Engineer: The target is protein E6 from Camelus dromedarius papillomavirus 1: MPLKKWSDYNNLPCLFCGKLLDGVEALRCEWKKINVVTRHGADWAVCTLCLKQALLIESRLYATVWVKPSLTGDDEKDLVIRCHICGGILSDSEKDRHFVHKEPYIYRRGHLRGRCYDCTSDGLRATN

The starting design is a 70-residue minibinder: QISFAQLLDEFFEIDLFSASAENEEELEKLFRRIARFLERNIDSSSSELRSALRELRRRYRRAKRRFFGQ

The two are predicted to dock like this:
Amino acid sequence: MPLKKWSDYNNLPCLFCGKLLDGVEALRCEWKKINVVTRHGADWAVCTLCLKQALLIESRLYATVWVKPSLTGDDEKDLVIRCHICGGILSDSEKDRHFVHKEPYIYRRGHLRGRCYDCTSDGLRATN
Amino acid sequence: QISFAQLLDEFFEIDLFSASAENEEELEKLFRRIARFLERNIDSSSSELRSALRELRRRYRRAKRRFFGQ
């Protein structure tokens, strides 16, 4: 599917809570490149709170495998890796942080995940 | 019934396929890169790696069906 713009998300309901996305939530979806899901002839988005809750529930239901950063920190840069707390896509700088600090990646349910700058290890302090 | 996990996957998959949605070879290359990364960097038993690769293969098959109708 092609990349969506914030206007494609604005006023879509969140699939989980039903609230319409405002402009801020729409920008967050565009920034995180979150897909729009079609169900029952309607389009649905996901708001920040529900996305974080979904990821938290996933962490409780599925086993975690720890994955070391690569030997040079470069293999990761060819991969799309999302934050396990907020779903945001990691930049090369955020991947460098995993390498420099020897912070492991998380593998869960077929997905390789990491941690963005804004999220703490527990996820409760994530802002955006 | 649509599982919670399936919905989460649908929200996340757009970046992987936005430039190559019609190209199964590029999808396969992506999952092979992930598999190699796991093989090199999981510091645990062959059982845990084998389980992780099984989960990755399940995700790959689901993505193929979703985007290429297999």

Where does it sit?

Analyst: Binder helix 1 lies across a hydrophobic surface that includes the target's Leu15, Phe16, Ile34, Leu51 and Leu55. Helices 3 and 4 meet another region, around the target's Val67, Leu79 and Tyr107. Every structure and outcome here is a computed prediction, not a laboratory measurement.

Engineer: The first candidate has S18L, F37T and R40H. Binder Ser18 grazes the target's Met1, Phe37 sits among Val67, Leu79 and Leu112, and Arg40 pairs with Asp75. Would these mutations strengthen the grip?

Analyst: No, the predicted grip is far weaker, and no reliable pose emerges. Threonine probably underfills the ring's site, and histidine is a poor substitute in a salt bridge. The starting design remains the incumbent, the best so far.

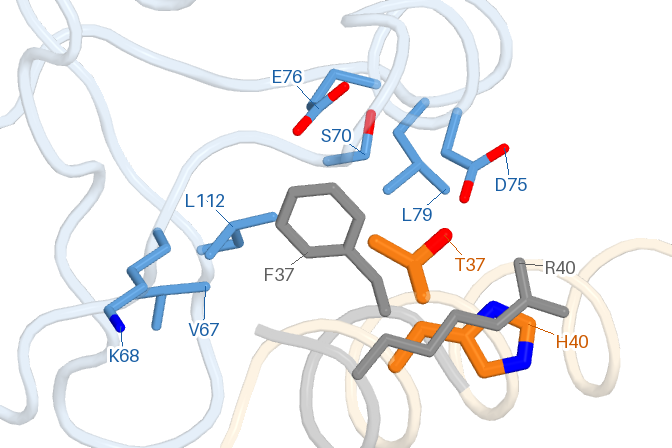
F37T and R40H near the target's Val67, Asp75 and Leu79, with old side chains gray, new ones orange and target residues blue. Each close-up shows one of several predicted models, with close polar atoms joined by dashes; only those that persist from model to model count as bonds in the text.

Engineer: Next come F37K, I42W and R59N. Besides the Phe37 site, these affect Ile42, against the target's Val65 and Val67, and Arg59, which hydrogen-bonds to the Gly110 backbone and lies along His111. The consequence?

Analyst: Decline, predicted to be large. Lys37 pairs with the target's Glu76, Trp42 keeps only Val65, and Asn59 retains its hydrogen bond, but the binder shifts. A new charge pair apparently cannot replace the lost packing.

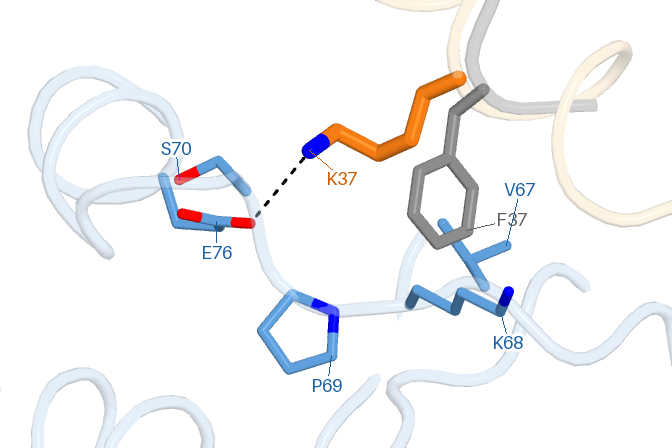
F37K near the target's Val67 and Glu76, with the old binder laid onto the new pose.

Engineer: Do E10A, E55Y and R59Q reduce affinity? Binder Glu10 forms a salt bridge with the target's Arg39, Glu55 skims Tyr107, Arg109 and Gly110, and Arg59 holds Gly110.

Analyst: Yes, predicted affinity falls sharply. Ala10 gives up the bridge and touches the target's Val37, Tyr55 rests on Arg109 and Gly110, and Gln59 has no stable partner. The tyrosine may disturb how helix 4 meets that loop.

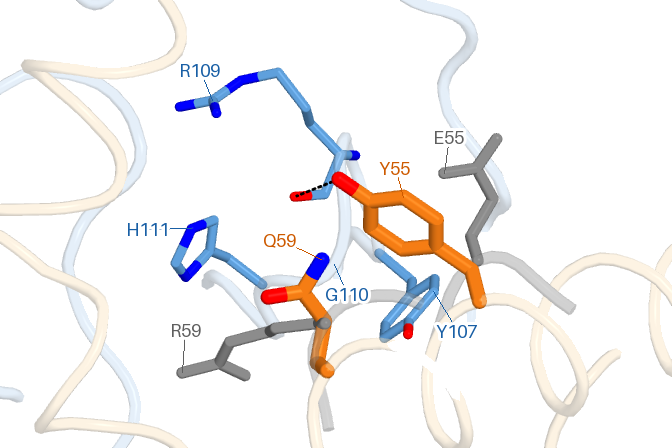
E55Y and R59Q beside the target's Tyr107, Arg109, Gly110 and His111.

Engineer: Would L7Y, D15E and L38A strengthen binding? Binder Leu7 touches the target's Leu15, Asp15 pairs with Arg82, and Leu38 leans on Tyr107.

Analyst: No, modelled binding is much weaker. Tyr7 adds the target's Phe16 and Arg39, and Glu15 keeps the bridge. But Ala38 hardly reaches Tyr107, which also loses its hydrogen bond to binder Leu56. Leucine's bulk may hold that tyrosine in place.

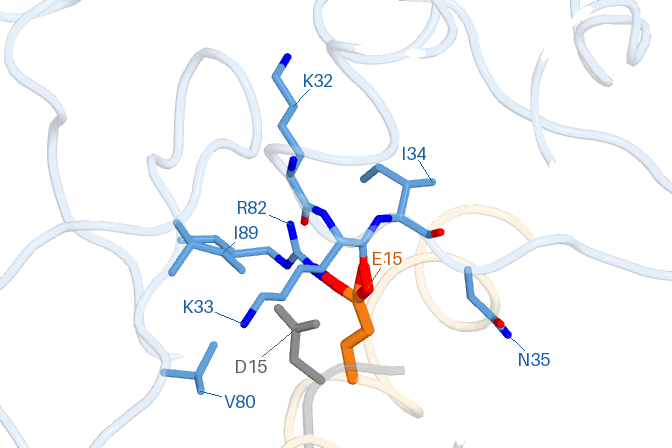
D15E near the target's Lys33, Ile34 and Arg82.

Engineer: Now F11Y, F12V, R40H and L56F. Binder Phe11 nestles among the target's Leu15, Phe16, Ile34, Val37, Ala45 and Val46. Phe12 covers Leu51, Leu55 and Arg82, Arg40 pairs with Asp75, and Leu56 has that backbone bond to Tyr107. Your verdict?

Analyst: A steep predicted decline, without a credible pose. A hydroxyl may be unwelcome in so greasy a pocket, and valine probably leaves a gap, though neither mutation is isolated.

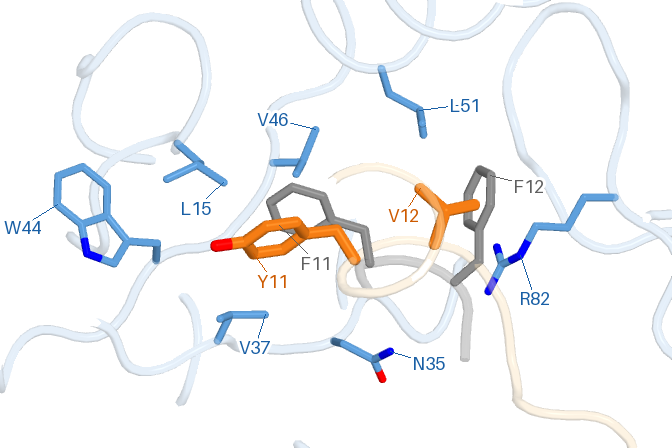
F11Y and F12V among the target's Leu15, Val37, Val46, Leu51 and Arg82.

Engineer: Do L7K, F17N and F37Y lower affinity? Binder Leu7 touches the target's Leu15, Phe17 has no lasting partner, and Phe37 lies between Val67, Glu76 and Leu79.

Analyst: No, predicted affinity rises, and this becomes the incumbent. Tyr37 keeps most of the ring's packing and hydrogen-bonds to the target's Glu76, so a hydroxyl seems to suit this partly acidic site. Asn17 bonds to Asn35, while Lys7 lies against Leu15 and Phe16. Any of them could contribute.

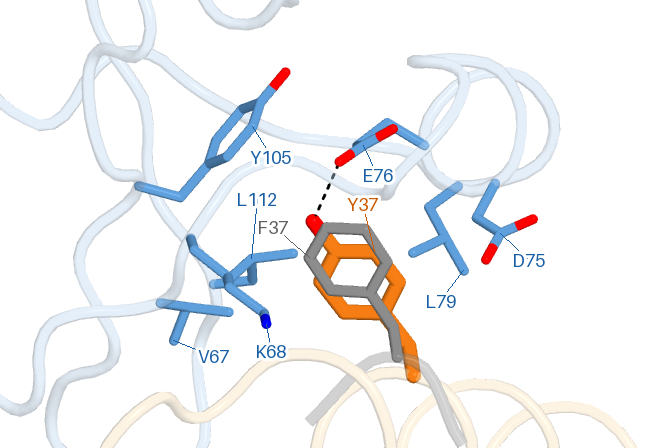
F37Y among the target's Val67, Glu76, Leu79 and Leu112.

Engineer: On that background, would I2M, E13D and N17F tighten the grip? Binder Ile2 touches the target's Arg39, Glu13 touches His111, and Asn17 has its bond to Asn35.

Analyst: No, the computed grip weakens. None of the replacements holds a steady contact. Aspartate may be too short, and phenylalanine cannot make asparagine's side-chain hydrogen bond.

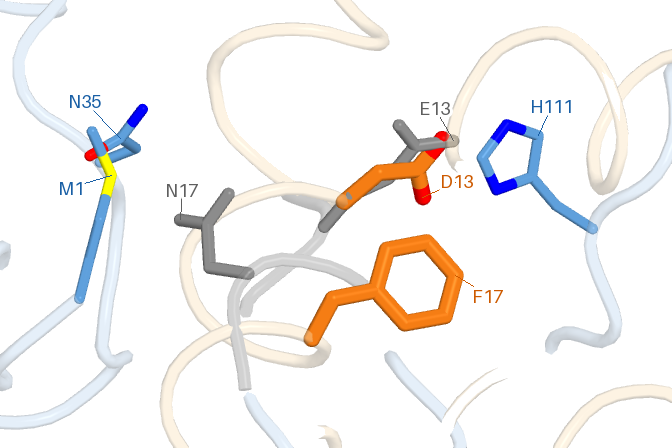
E13D and N17F with the target's Met1, Asn35 and His111.

Engineer: Take D9G, E55V and R59Y. Binder Asp9 pairs with the target's Arg109 and hydrogen-bonds to His111, while Glu55 brushes the same loop and Arg59 bonds to Gly110. In one word?

Analyst: Decline, and a big one in the prediction. Val55 and Tyr59 both rest against the loop, but Gly9 loses both polar links. Removing a charge partner for the target's Arg109 is a plausible cost, and glycine may also loosen the helix.

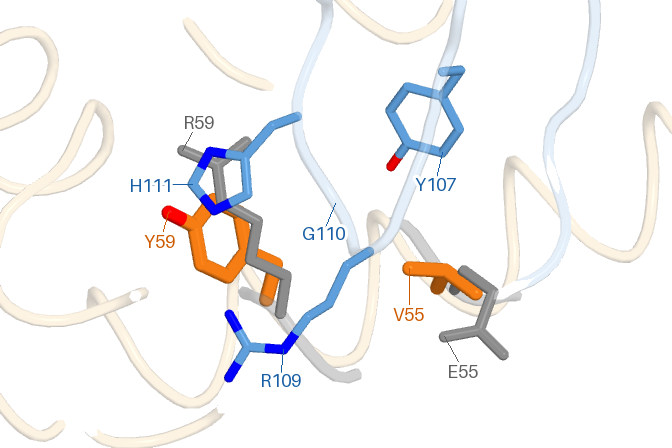
R59Y and E55V against the target's Tyr107, Arg109, Gly110 and His111.

Engineer: Do A5E, E10L and E55D cost affinity? Binder Ala5 sits against the target's Arg109, Glu10 engages Asn35, Val37 and Arg39, and Glu55 is only lightly involved.

Analyst: Yes, expected affinity drops a long way. Glu5 hydrogen-bonds to the target's Tyr62 and Asp55 to Tyr107, while Leu10 keeps only Val37. Helix 1 sheds other contacts too, so the new bonds may come with a poorer overall fit.

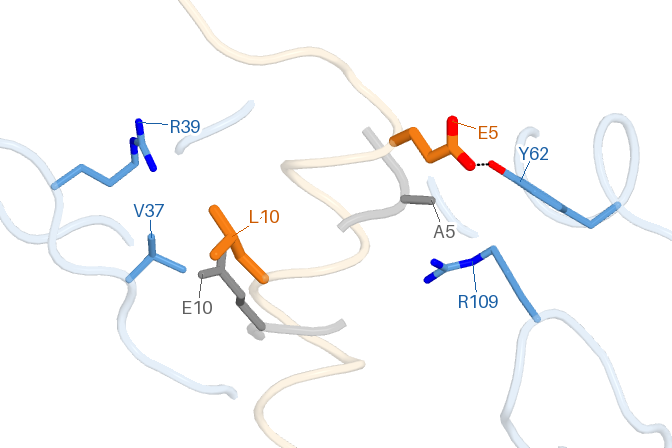
E10L and A5E near the target's Val37, Arg39, Tyr62 and Arg109.

Engineer: Would F11R, E13D, I42V and D43E improve the hold? Binder Phe11 fills its hydrophobic pocket, Glu13 meets the target's His111, Ile42 covers Val65 and Val67, and Asp43 grazes Lys68.

Analyst: No, the predicted hold is far weaker. Arg11 abandons the pocket, Asp13 has no stable partner, and Val42 loses the target's Val67, although Glu43 reaches Lys68. The likeliest problem is a charged side chain where the surroundings are nonpolar.

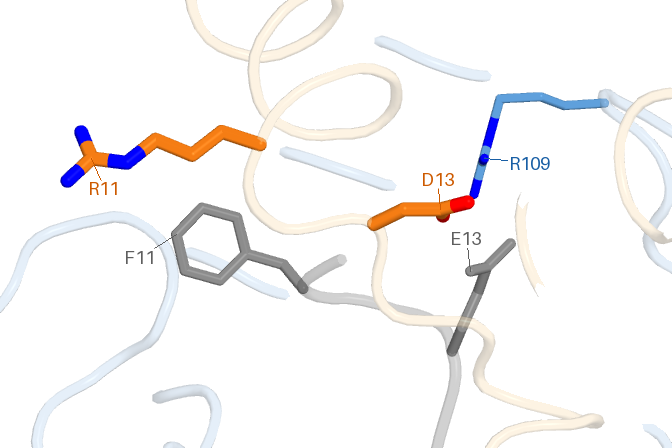
F11R and E13D with the target's Arg109, the old binder laid onto the new pose.

Engineer: What about F11L, N17L and R59V? Again binder Phe11 starts in the pocket, with Asn17 bonded to the target's Asn35 and Arg59 to Gly110. What is the effect?

Analyst: Essentially none is predicted, so the incumbent stays. Leu11 reproduces the pocket contacts, Leu17 touches the target's Met1, and Val59 lies on Gly110 and His111. The pocket apparently needs no aromatic ring, and neither lost hydrogen bond looks indispensable.

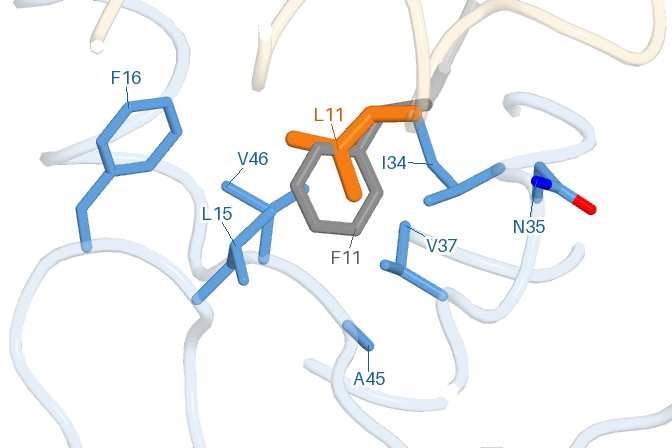
F11L among the target's Leu15, Phe16, Ile34, Val37, Ala45 and Val46.

Engineer: Do A5Q, I14V and E55D reduce affinity? Binder Ala5 touches the target's Arg109, Ile14 touches Lys33, and Glu55 skims the Tyr107 region.

Analyst: Yes, computed affinity is much lower. Gln5 gains a hydrogen bond to the target's Tyr62, while Val14 and Asp55 make only glancing contact. That hardly explains the drop, though a larger residue 5 and Asp55 have appeared together in an earlier decline.

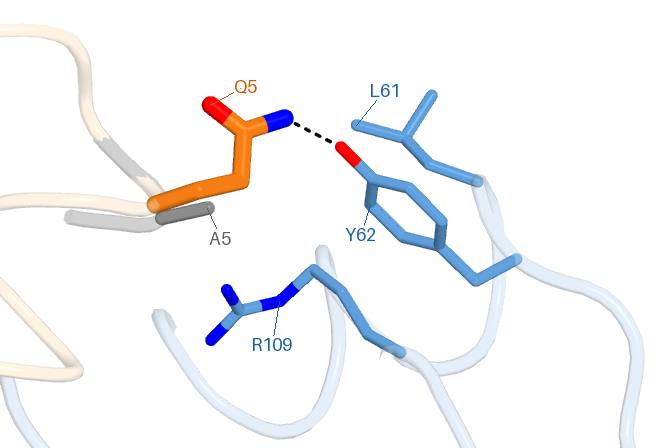
A5Q beside the target's Leu61, Tyr62 and Arg109.

Engineer: Would E10L, F11L, I14A and R50K strengthen binding? Binder Glu10 bridges to the target's Arg39, Phe11 occupies the pocket, Ile14 touches Lys33, and Arg50 has no steady partner.

Analyst: Yes, predicted binding strengthens, and all four mutations enter the incumbent. Leu10 loses the bridge but keeps the target's Val37 and a backbone bond to Asn35. Leu11 fills the pocket, Ala14 makes little contact, and Lys50 none that lasts. The contacts don't explain the gain, but they suggest the Arg39 bridge is dispensable.

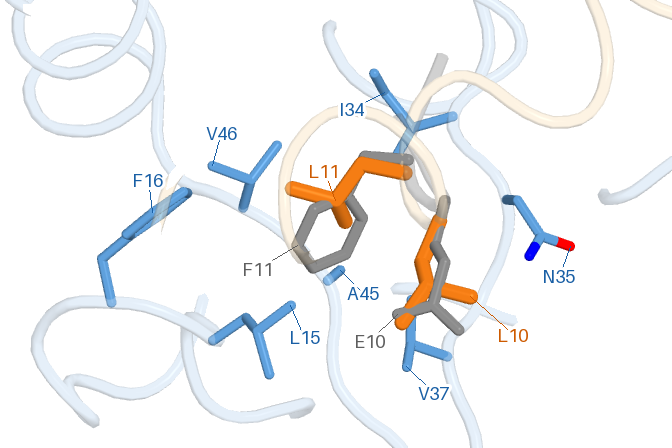
F11L and E10L near the target's Leu15, Phe16, Asn35 and Val37.

Engineer: Next are D9P, R33T and Y37V. Binder Asp9 holds the target's Arg109 and His111, Arg33 lies on Leu79, and Tyr37 bonds to Glu76 from its packing site. One word?

Analyst: Decline, predicted to be severe, with no dependable pose. Proline removes the charge and probably distorts helix 1, while valine offers neither tyrosine's broad surface nor its hydroxyl.

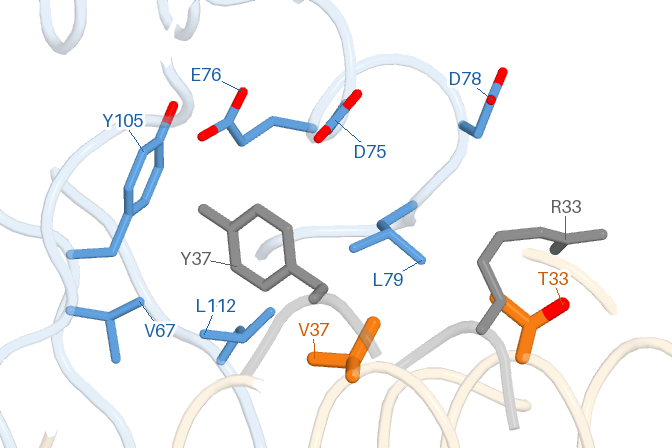
Y37V and R33T near the target's Val67, Glu76 and Leu79, with the variant laid onto the earlier design's pose.

Engineer: Do F4I, L11V and L56Y lower affinity? Binder Phe4 spans the target's Ile57, Glu58, Leu61 and Tyr62, Leu11 is in the pocket, and the Leu56 backbone bonds to Tyr107.

Analyst: Yes, modelled affinity falls heavily. Tyr56 adds packing on the target's Tyr107, but Ile4 reaches only Ala54 and Ile57, and Val11 packs only against Val46. Both seem too short for their sites.

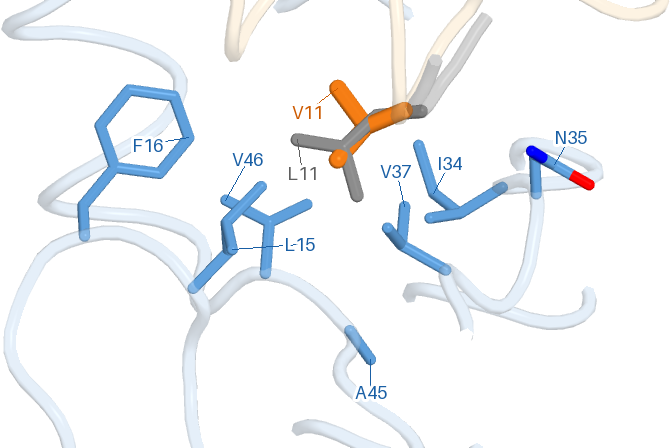
L11V among the target's Leu15, Phe16, Ile34, Val37 and Val46.

Engineer: Would A5G, A14N and R59H strengthen the grip? Binder Ala5 touches the target's Arg109, Ala14 grazes Lys33 and Arg82, and Arg59 bonds to Gly110.

Analyst: No, predicted binding stays roughly level, and the incumbent stands. Gly5 and Asn14 make only faint contact, while His59 lies on the target's Gly110 and His111 without the hydrogen bond. These positions seem to have some latitude.

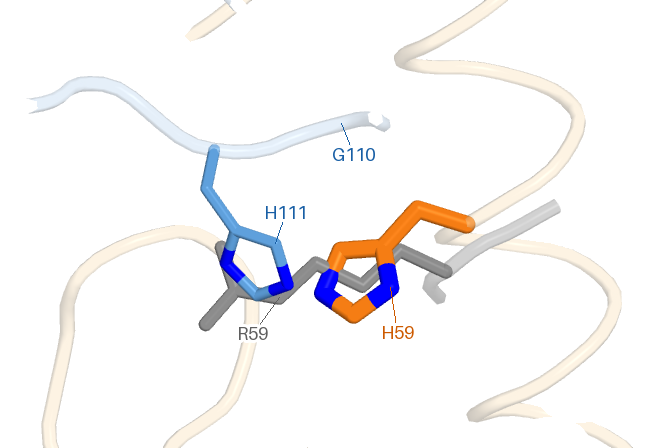
R59H beside the target's Gly110 and His111.

Engineer: Consider I2F, L38I and A52L. Binder Ile2 touches the target's Arg39, while Leu38 and Ala52 both rest on Tyr107. How would you sum it up?

Analyst: A predicted decline. Every one of those contacts survives, and Leu52 adds the target's Val65, so the cause is unclear. Crowding around Tyr107 is one possibility.

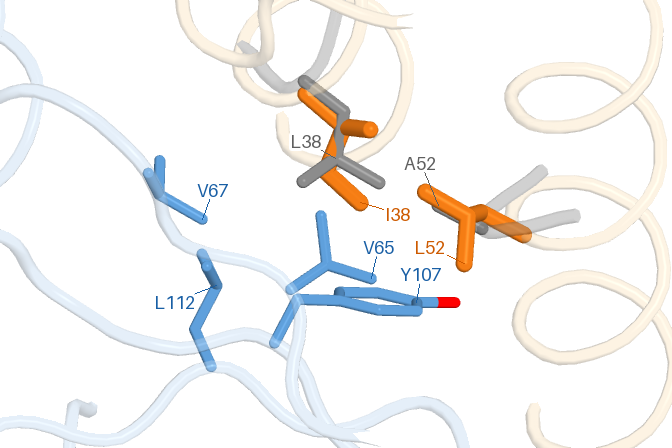
A52L and L38I near the target's Val65, Val67, Tyr107 and Leu112.

Engineer: Do A5G, L11F, A52M and E55D reduce affinity? Binder Ala5 meets the target's Arg109, Leu11 fills the pocket, and Ala52 sits on Tyr107, which Glu55 only brushes.

Analyst: Yes, predicted affinity drops greatly. Gly5 makes a backbone bond to the target's Arg109, Phe11 keeps the pocket, Met52 adds Val65, and Asp55 remains peripheral. Binder Asn41 loses its backbone bond to Lys68. Since Gly5 and Phe11 are tolerated elsewhere, suspicion falls on Met52 and Asp55.

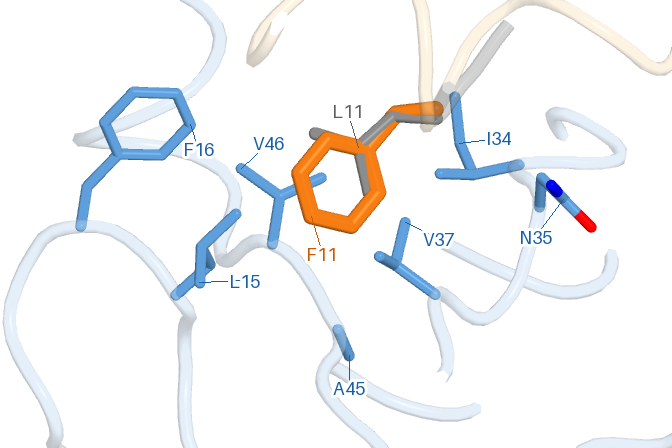
L11F among the target's Leu15, Phe16, Ile34, Val37 and Val46.

Engineer: Would I2K, E13V, I34L and L38E strengthen binding? Binder Ile2 touches the target's Arg39, Glu13 touches Asn35, Ile34 grazes Leu79, and Leu38 rests on Tyr107.

Analyst: No, computed binding is far weaker, and the pose is uncertain. Lys2 could be repelled by the target's Arg39, and Glu38 puts a charge where leucine supplies nonpolar packing.

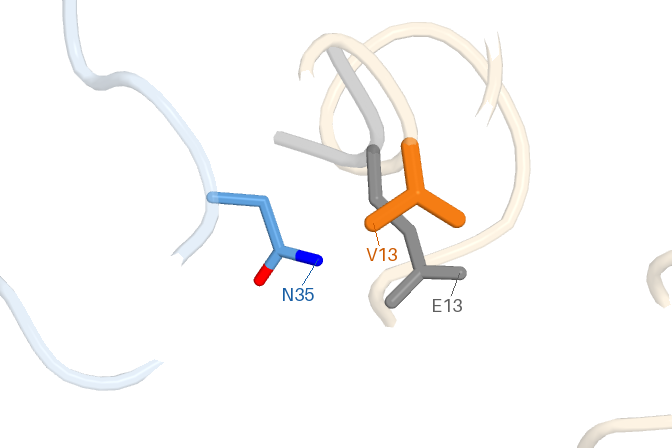
E13V near the target's Asn35.

Engineer: Which design is best overall?

Analyst: The incumbent, carrying L7K, E10L, F11L, I14A, F17N, F37Y and R50K: QISFAQKLDLLFEADLNSASAENEEELEKLFRRIARYLERNIDSSSSELKSALRELRRRYRRAKRRFFGQ

It is predicted to bind far better than the start, with a confidently modelled interface.

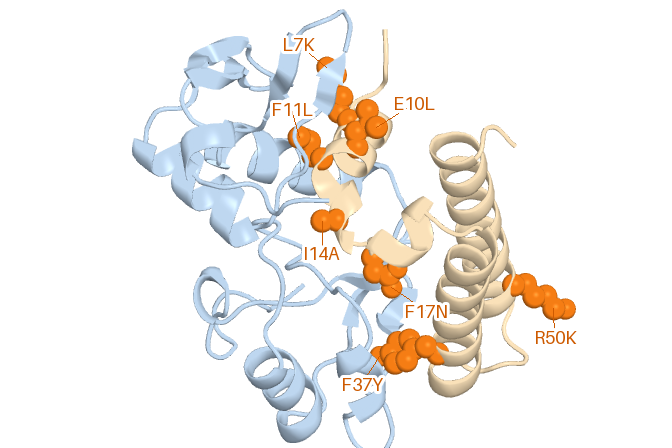
The whole final complex, with the target pale blue, the binder pale orange and side chains that differ from the start as orange spheres.

Engineer: So what does this target want from a binder?

Analyst: The predictions favor a hydrophobic face on helix 1. Binder position 11 takes leucine or phenylalanine in the pocket around the target's Leu15, Phe16 and Val46, while candidates with valine, arginine or tyrosine there fare badly. Binder Phe4, Leu8 and Phe12 extend that face. Alongside it, binder Asp9 and Asp15 pair with the target's Arg109 and Arg82.

On helix 3, the predictions favor an aromatic residue 37, with tyrosine able to bond to the target's Glu76. Binder Arg40 pairs with the target's Asp75, Ile42 covers Val65 and Val67, and Leu38 and a small Ala52 suit Tyr107. Binder positions 10, 14 and 59 look more flexible.

They argue against shrinking or charging the hydrophobic anchors, removing Asp9, enlarging Ala5 or Ala52, and replacing Glu55 despite its light contact. Because the mutations always come in groups, each of these preferences is an inference.